# Side-chain replacements in a minibinder against the ferric uptake regulation protein

The target is the ferric uptake regulation protein from unclassified Gammaproteobacteria.

Target sequence: MENHDNSVNSVKGLLMQHGIKQTSQRIEIGRTLLSCPQHLSADQILCNVNQDNELVSKATVYNTLNLFVEKGLVRQVIVDSGKVFYDSNIIHHFHLYNEDTGELMDYEAGSLQLDDLSDLPENTVLSGIAIIIKVRNKT

Starting minibinder sequence: MSEEAREVLERIQEEMLEIAQAFDEIFPDDIEILEELEDALAYYERRAKRSDDPEEILRIFIEFLREVRRLLRRAQ

The predicted pose of the binder on its target:
């Protein structure tokens, strides 16, 4: 039961909760990415924020997303060296990447059993697991 | 946009990112300064993206750097 008038206030609350100083442009980037559970690339965020106005620079989007990841507000999902997505759902799960459309989606087949990874090297901790299933459209 | 102009634009965007990162490190609690930098980044990138002339793009970046210097002096 989300009220349209409260979306900005919800983002401001999340930014404050995670220790992120609130600029107008960070609030707009947050509104775009955190409005629902989703996966967006930096380019998708830039386009969505700037649909009607060129409100935000590419530099601000990248800097803000790096800060969101650093502060634990979002998770970075790396498909390959040139394709990075930002995930508003921080729970570990599988992803499915469509190479023809560039879309990243959640794959709900099941969760990875973390117990099988208990043999981590000394003085390390598990910080995350990413499993990417790459598909192409049938011709 | 011409290939040369695109290459210059990409170079200034990389420099703009480095400057934004530096401001977060130097002025992490000064929201007013961070807001002003982010506004300047948007304004100068928009002007640069509308140009097909690499030399004009560089002149726009130089104007941006003058604004960065003004912000740095004010923050002291």
């Amino acid at each position: 039961m989300e009220n349209h008038d409260n979306s900005v206030n919800s983002v401001k609350g999340l930014l404050m909760q995670h220790g992120i100083k609130q600029t107008s442009q960070r609030i707009e980037i947050g509104r775009t990415l955190l409005s629902c559970p989703q996966h967006l690339s930096a380019d998708q965020i830039l386009c969505n924020v700037n649909q009607d106005n060129e409100l935000v620079s590419k530099a601000t989007v990248y800097n803000t997303l790096n800060l969101f990841v650093e502060k634990g507000l979002v998770r970075q999902v790396i498909v390959d060296s040139g394709k990075v997505f930002y995930d508003s759902n921080i729970i570990h799960h599988f992803h499915l990447y469509n190479e023809d459309t560039g879309e990243l989606m959640d794959y709900e087949a099941g969760s990875l059993q973390l117990d099988d990874l208990s043999d981590l090297p000394e003085n390390t901790v598990l910080s995350g697991i990413a499993i990417i299933i790459k598909v192409r459209n049938k011709t | 946009m011409s290939e040369e102009a695109r290459e210059v634009l990409e170079r200034i965007q990389e420099e703009m990112l480095e400057i934004a990162q530096a401001f977060d490190e130097i002025f992490p609690d000064d929201i007013e300064i961070l807001e002003e930098l982010e506004d300047a980044l948007a304004y100068y990138e928009r002007r640069a993206k509308r140009s097909d002339d690499p030399e004009e793009i560089l002149r726009i970046f130089i104007e941006f750097l003058r604004e960065v210097r003004r912000l740095l002096r004010r923050a002291q």

All structures and binding effects described here are computed predictions, not measurements.

## The surface around target Arg26 and Asn63

The first design changes binder Glu38 to His, in helix 2, and computed binding falls sharply. The glutamate hydrogen-bonds to target Thr23, forms a salt bridge with Arg26 and lies against Thr23, Gln25 and Thr60, while its backbone bonds to Gln25. With histidine, the binder has no reliable placement on the target. A bulky, mostly uncharged ring is probably a poor substitute for a carboxylate among threonine hydroxyls and an arginine.

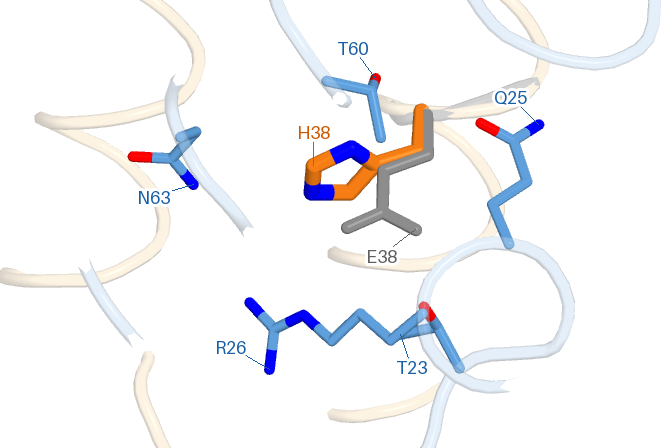
Glu38 to His, overlaid on the starting pose near target Thr23, Gln25, Arg26 and Thr60, with the old side chain gray, the new one orange and target residues blue. The close-ups each come from a single predicted structure, whose polar contacts are dashed; some don't hold up in repeat predictions, and the text doesn't count them.

Combining Ala20 to Gln with Gln21 to Ser, in binder helix 1, is predicted to be strongly deleterious. Ala20 rests against target Asn63, whereas binder Gln21 only grazes target Asn63 and Asn66. The new complex is too uncertain to read. Glutamine may be too large for the alanine's space, but the two replacements cannot be separated.

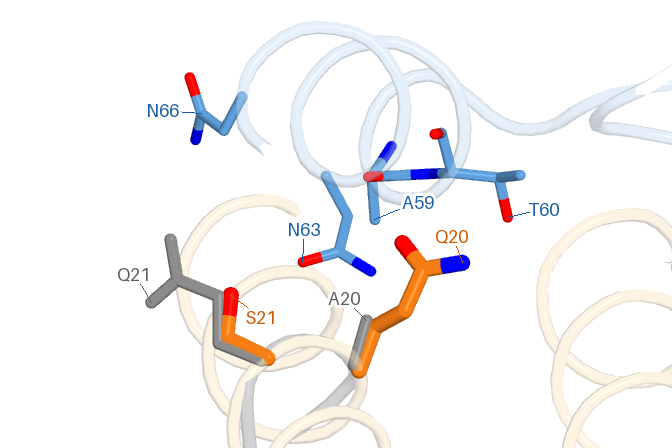
Ala20 to Gln and Gln21 to Ser, laid onto the starting pose near target Ala59, Thr60, Asn63 and Asn66.

A design with Ala20 to His and, in helix 2, Asp39 to Glu is expected to be a much weaker binder. It alters both the small side chain against target Asn63 and the hydrogen-bond partner of target Gln25, and no dependable pose emerges. Crowding at position 20 is again plausible, though this pair alone cannot establish it.

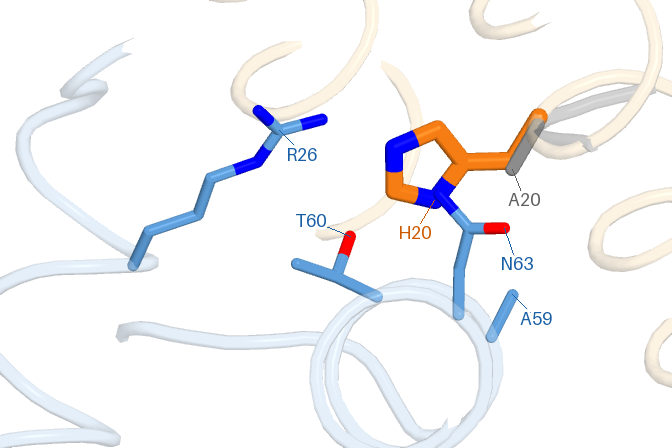
Ala20 to His, superimposed on the starting pose beside target Arg26, Ala59, Thr60 and Asn63.

## Along helix 2, from target Ser24 to Glu54

Changing binder Glu35 to Phe sends computed binding far down. Glu35 sits against target Thr23 and Ser24 and hydrogen-bonds to both the backbone and the side chain of Ser24. A carboxylate is well suited to the start of a helix like this, where backbone amides lack partners. Phenylalanine cannot make those bonds, which may be why the design finds no convincing pose.

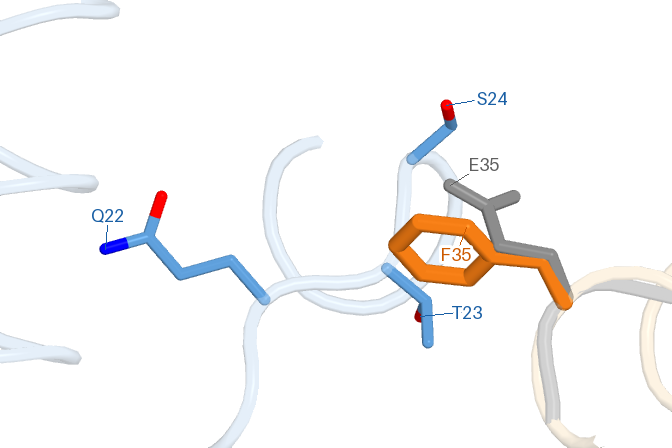
Glu35 to Phe, laid onto the starting pose beside target Gln22, Thr23 and Ser24.

Glu38 to Ser together with Arg46 to Asn, both in binder helix 2, is predicted to be highly deleterious. Arg46 lies against target Glu54 and hydrogen-bonds to its backbone, so separate patches change at once, and the binder's position becomes uncertain. Serine has neither the charge nor the reach that Glu38 brings to target Thr23 and Arg26, a possible cause that this design does not isolate.

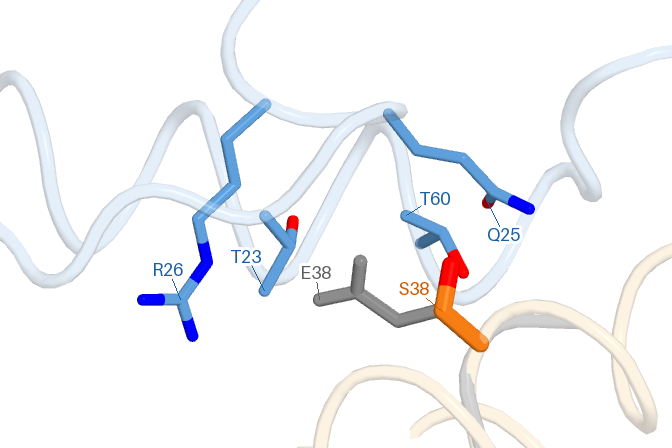
Glu38 to Ser, overlaid on the starting pose among target Thr23, Gln25, Arg26 and Thr60.

With Gln13 to Phe in binder helix 1 and Glu45 to Arg in helix 2, computed binding drops steeply. Gln13 only brushes target Lys58 and Ala59, but Glu45 fits against target Ser57 and Lys58 and accepts a hydrogen bond from the Lys58 backbone. There is no trustworthy new pose. Arginine would presumably lose that bond and put positive charge beside a lysine, although the added phenyl ring could also contribute.

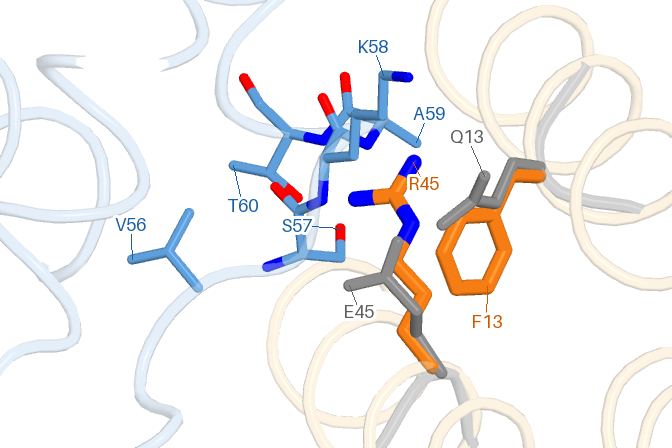
Glu45 to Arg and Gln13 to Phe, placed on the starting pose along target Val56 through Thr60.

The next design carries Pro28 to Tyr, in the loop after helix 1, and Glu45 to Gly, and is expected to bind far more weakly. Pro28 makes only glancing contact with target Lys21. Glycine removes the side chain that meets target Ser57 and Lys58 and tends to destabilize helices, while losing proline may loosen the loop. Either could account for the poorly defined complex.

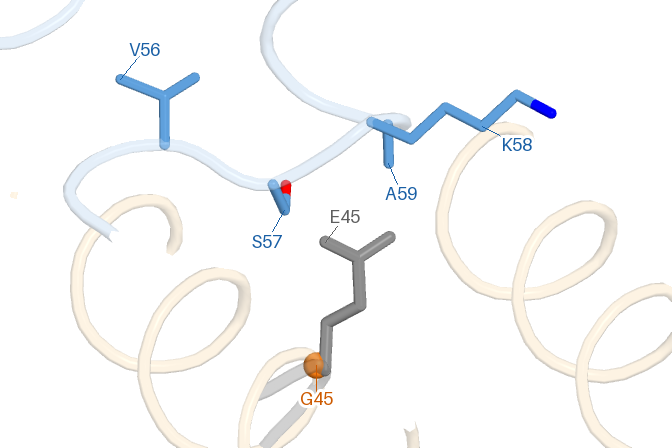
Glu45 to Gly, laid onto the starting pose near target Val56, Ser57, Lys58 and Ala59.

Pairing binder Gln21 to Asn with Arg46 to His is predicted to be strongly deleterious, so the starting design remains the current lead. Gln21 hardly engages the target, and Arg46 bonds to the backbone of target Glu54. The new design cannot be placed with confidence, and the old contacts do not readily explain so large a loss.

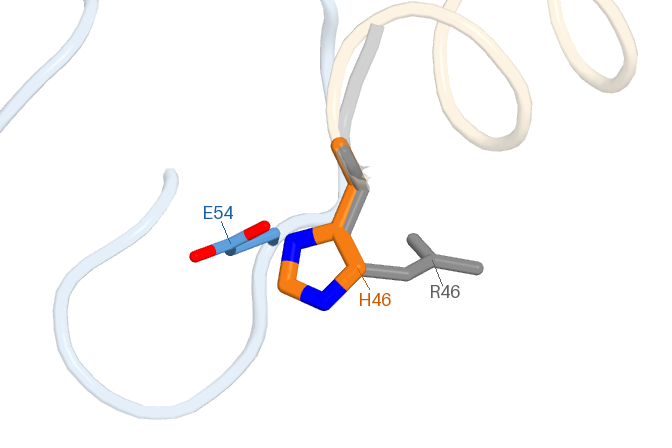
Arg46 to His, superimposed on the starting pose next to target Glu54.

## The polar patch at target Thr23 and Gln25

Binder Asp39 to Glu, on its own, is predicted to be strongly beneficial, and this design becomes the current lead. Aspartate hydrogen-bonds to target Gln25, whereas the longer glutamate scarcely meets it, so the contacts do not explain the gain. The result does clarify the earlier pairing with Ala20 to His: the histidine now looks like the source of that loss.

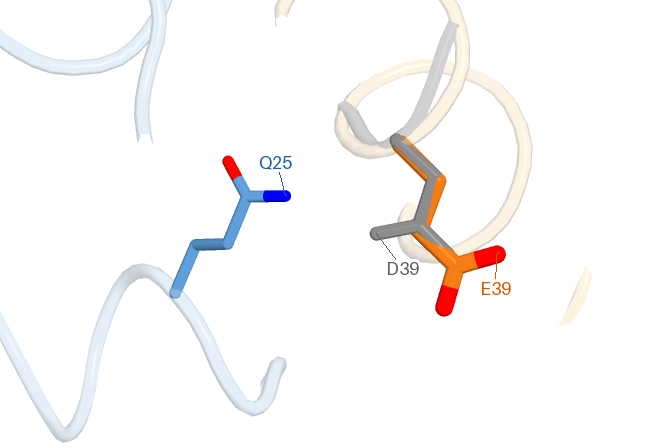
Asp39 to Glu beside target Gln25.

With Glu39 carried forward, changing binder Glu38 to Asp leaves computed binding about the same, and the replacement is not kept. The shorter acid gives up the salt bridge with target Arg26 and the backbone bond to Gln25. It still hydrogen-bonds to target Thr23, adds a bond to Thr60 and rests against Gln25. The salt bridge itself thus seems dispensable when a carboxylate can engage the threonines.

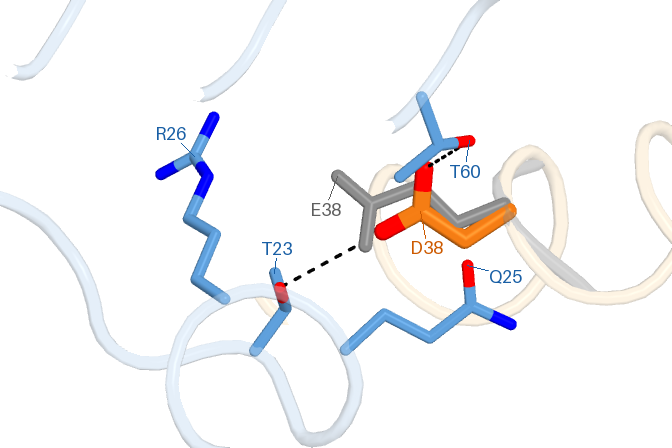
Glu38 to Asp among target Thr23, Gln25, Arg26 and Thr60.

Glu38 to Lys is expected to give a far weaker binder than the current lead. It puts a positive amine where the glutamate pairs with target Arg26 and bonds to Thr23, and no credible pose results. Taken with histidine, serine and aspartate, this suggests that the site cares more about having an acid than about its exact length.

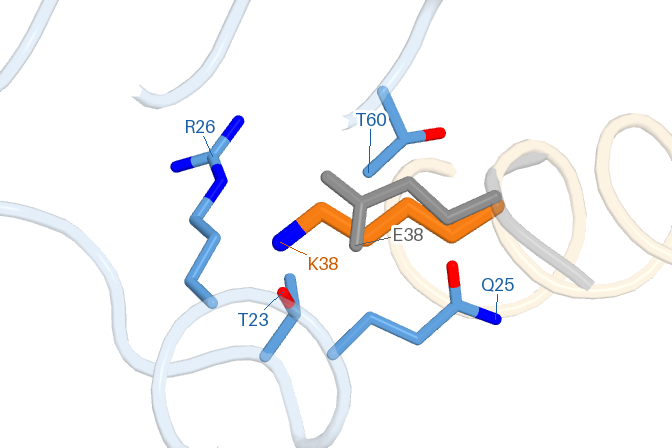
Glu38 to Lys, overlaid on the earlier pose among target Thr23, Gln25, Arg26 and Thr60.

## The target helix from Lys58 to Asn66

When binder Leu34 to Met and Glu45 to Tyr are made together in helix 2, computed binding goes down heavily. In the current lead, Leu34 only skims target Lys21, Thr23 and Arg26, while Glu45 contacts target Ser57 and bonds to the Lys58 backbone. The new arrangement is unresolved. Every design lacking Glu45 has fared badly, which suggests that its carboxylate matters at the start of this target helix, but each also carries a second replacement.

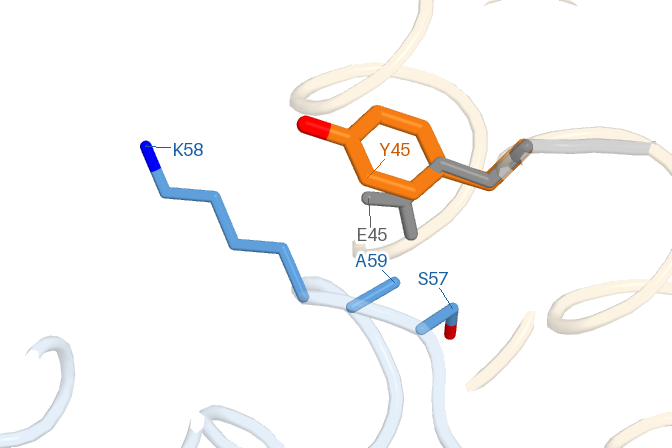
Glu45 to Tyr, laid onto the earlier pose beside target Ser57, Lys58 and Ala59.

Leu17 to Tyr, in binder helix 1, is predicted to be deleterious. Both side chains lie against target Ala59, Tyr62 and Asn63, so no lost partner accounts for the decline. The larger, more polar ring may simply fit this surface less well than leucine, which stays in the current lead.

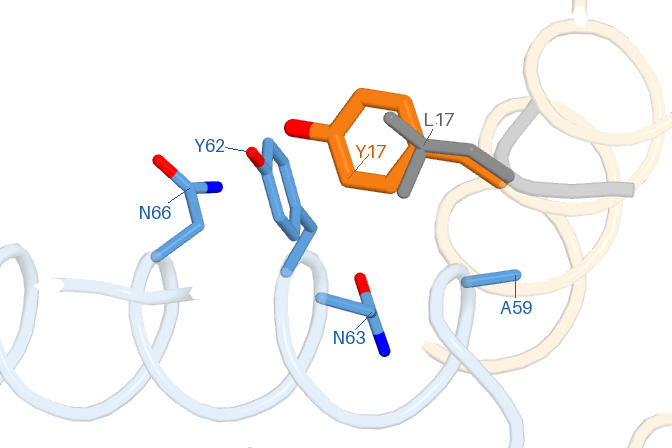
Leu17 to Tyr near target Ala59, Tyr62, Asn63 and Asn66.

## Target Gln25 and the Lys21 loop

A design combining Glu39 to Asn with Ile57 to Val, in binder helix 3, is expected to be a stronger binder and becomes the current lead. Asparagine hydrogen-bonds to target Gln25, which the glutamate hardly touches. Binder position 57 has no lasting target contact with either side chain. A neutral amide may suit Gln25, but the starting aspartate makes a hydrogen bond too, so that bond alone is no explanation, and the valine could act through the binder's own packing. Both replacements are carried forward, with the credit undivided.

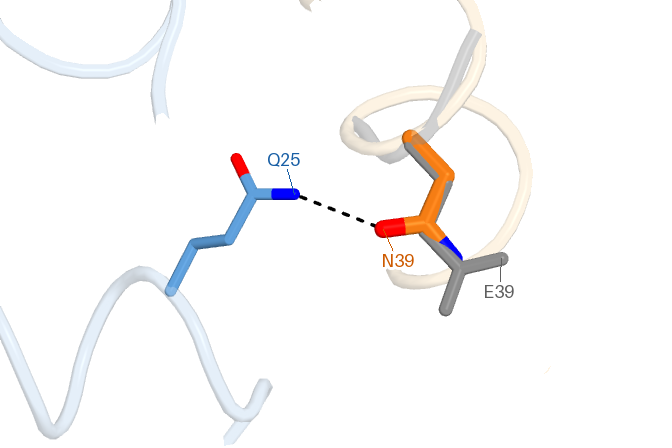
Glu39 to Asn beside target Gln25.

Ile31 to Val, at the beginning of binder helix 2, is predicted to be neutral. Isoleucine leans on target Lys21, and valine keeps that contact while also meeting target Thr23. Either branched hydrophobic side chain appears adequate, and the extra contact brings no evident advantage. The current lead keeps Ile31.

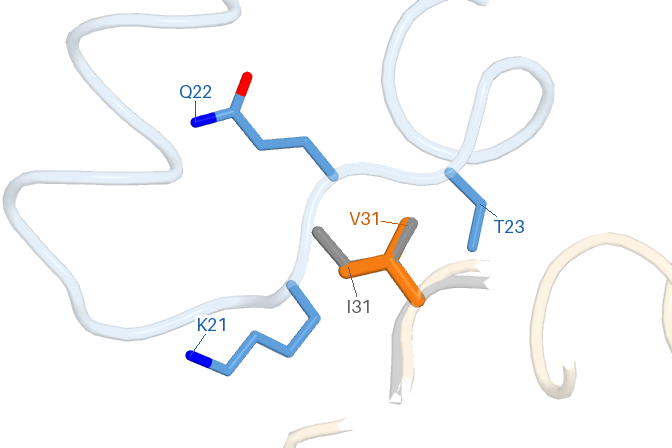
Ile31 to Val near target Lys21, Gln22 and Thr23.

## The charged target residues Arg26 and Glu54

Computed binding goes down with Asp24 to Ser, in binder helix 1. Aspartate forms a salt bridge with target Arg26 and a hydrogen bond to Asn63, and serine retains only the latter. The backbone of binder Ala20 gains a bond to Asn63, but binder Gln13 loses contact with target Lys58, and target Lys21 loses both its salt bridge to binder Asp29 and its packing with binder Leu34. The charge at position 24 therefore seems to help seat the wider interface, and the aspartate stays.

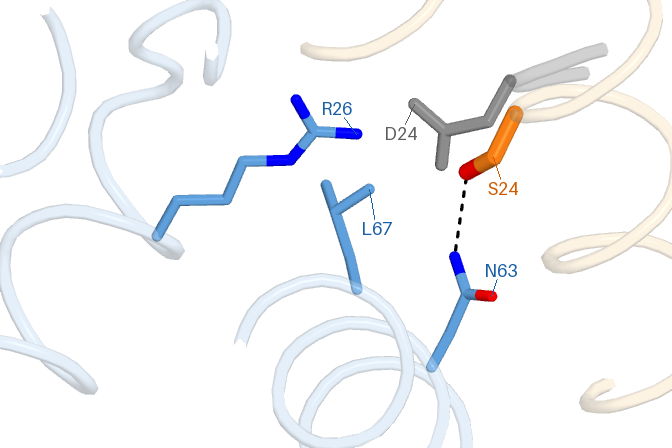
Asp24 to Ser near target Arg26, Asn63 and Leu67.

Binder Arg46 to Asn, this time alone, leaves computed binding essentially unchanged and is not adopted. Asparagine still touches target Glu54 but loses the hydrogen bond to its backbone, while binder Glu45 gains packing against target Lys58. The arginine's bond appears expendable. This points to Glu38 to Ser as the likelier cause of the loss in their earlier pairing, although that pair sits on the starting sequence.

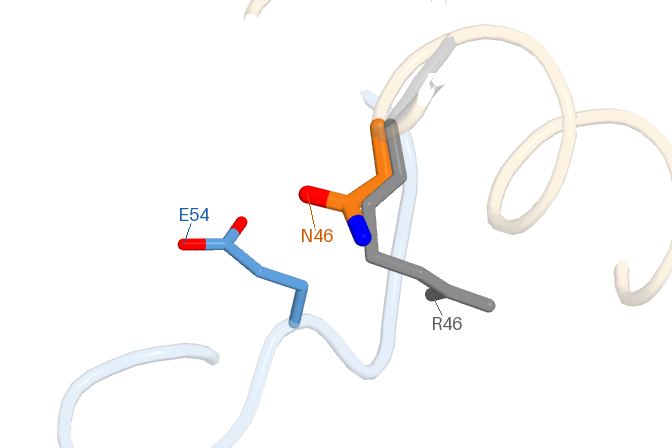
Arg46 to Asn next to target Glu54.

Asp24 to Ala combined with Leu41 to Tyr, in binder helix 2, is predicted to be severely deleterious. Alanine can keep neither the salt bridge with target Arg26 nor the bond to Asn63, and tyrosine adds bulk where leucine fits against target Ala59. Lost polar contacts and crowding are both reasonable suspects, but the complex is not reliably modelled and their shares are unknown.

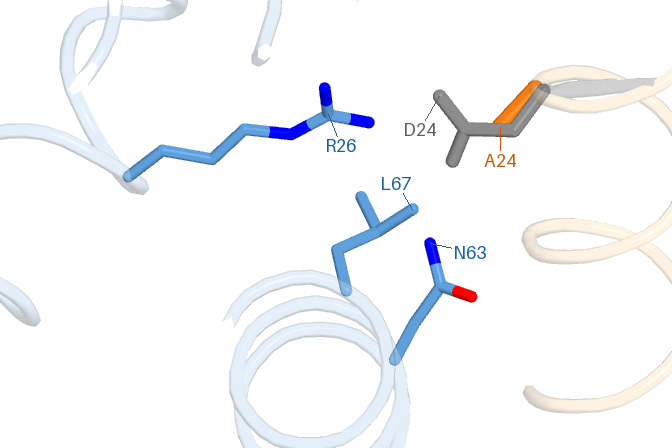
Asp24 to Ala, superimposed on the earlier pose near target Arg26, Asn63 and Leu67.

## The interface as a whole

The best design overall differs from the start by Asp39 to Asn, reached by way of glutamate, and Ile57 to Val. It is expected to be a much stronger binder than the starting design, and its interface is predicted with confidence.

Its sequence: MSEEAREVLERIQEEMLEIAQAFDEIFPDDIEILEELENALAYYERRAKRSDDPEEVLRIFIEFLREVRRLLRRAQ

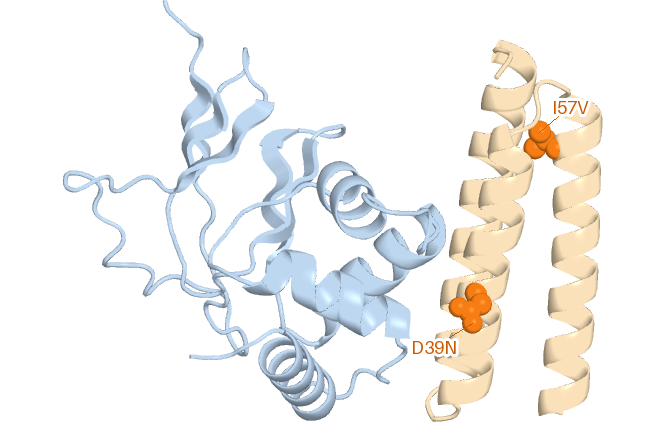
The whole final complex, with the target pale blue, the binder pale orange, and the changed side chains Asn39 and Val57 as orange spheres.

The predictions favor a binder that presents acids to this target's polar patches from helices 1 and 2. Binder position 38 wants a carboxylate, either glutamate or aspartate, near target Thr23, Arg26 and Thr60. Binder Glu35 suits the backbone and hydroxyl of target Ser24, and binder Asp24 links target Arg26 and Asn63. Binder Glu45, at the backbone of target Lys58, also looks worth keeping, though the evidence comes only from paired replacements.

Against the target helix bearing Ala59, Tyr62 and Asn63, the predictions favor modest aliphatic side chains on the binder: leucine over tyrosine at 17 and, less directly, alanine at 20 and leucine at 41. At binder position 39, facing target Gln25, glutamate does much better than aspartate, and asparagine accompanied by Val57 does better again. The binder's edges allow some latitude, accepting valine at 31 and asparagine at 46. The things to avoid, by these predictions, are removing or reversing the key negative charges and putting bulky rings in place of those acids or of the closely packed aliphatic residues.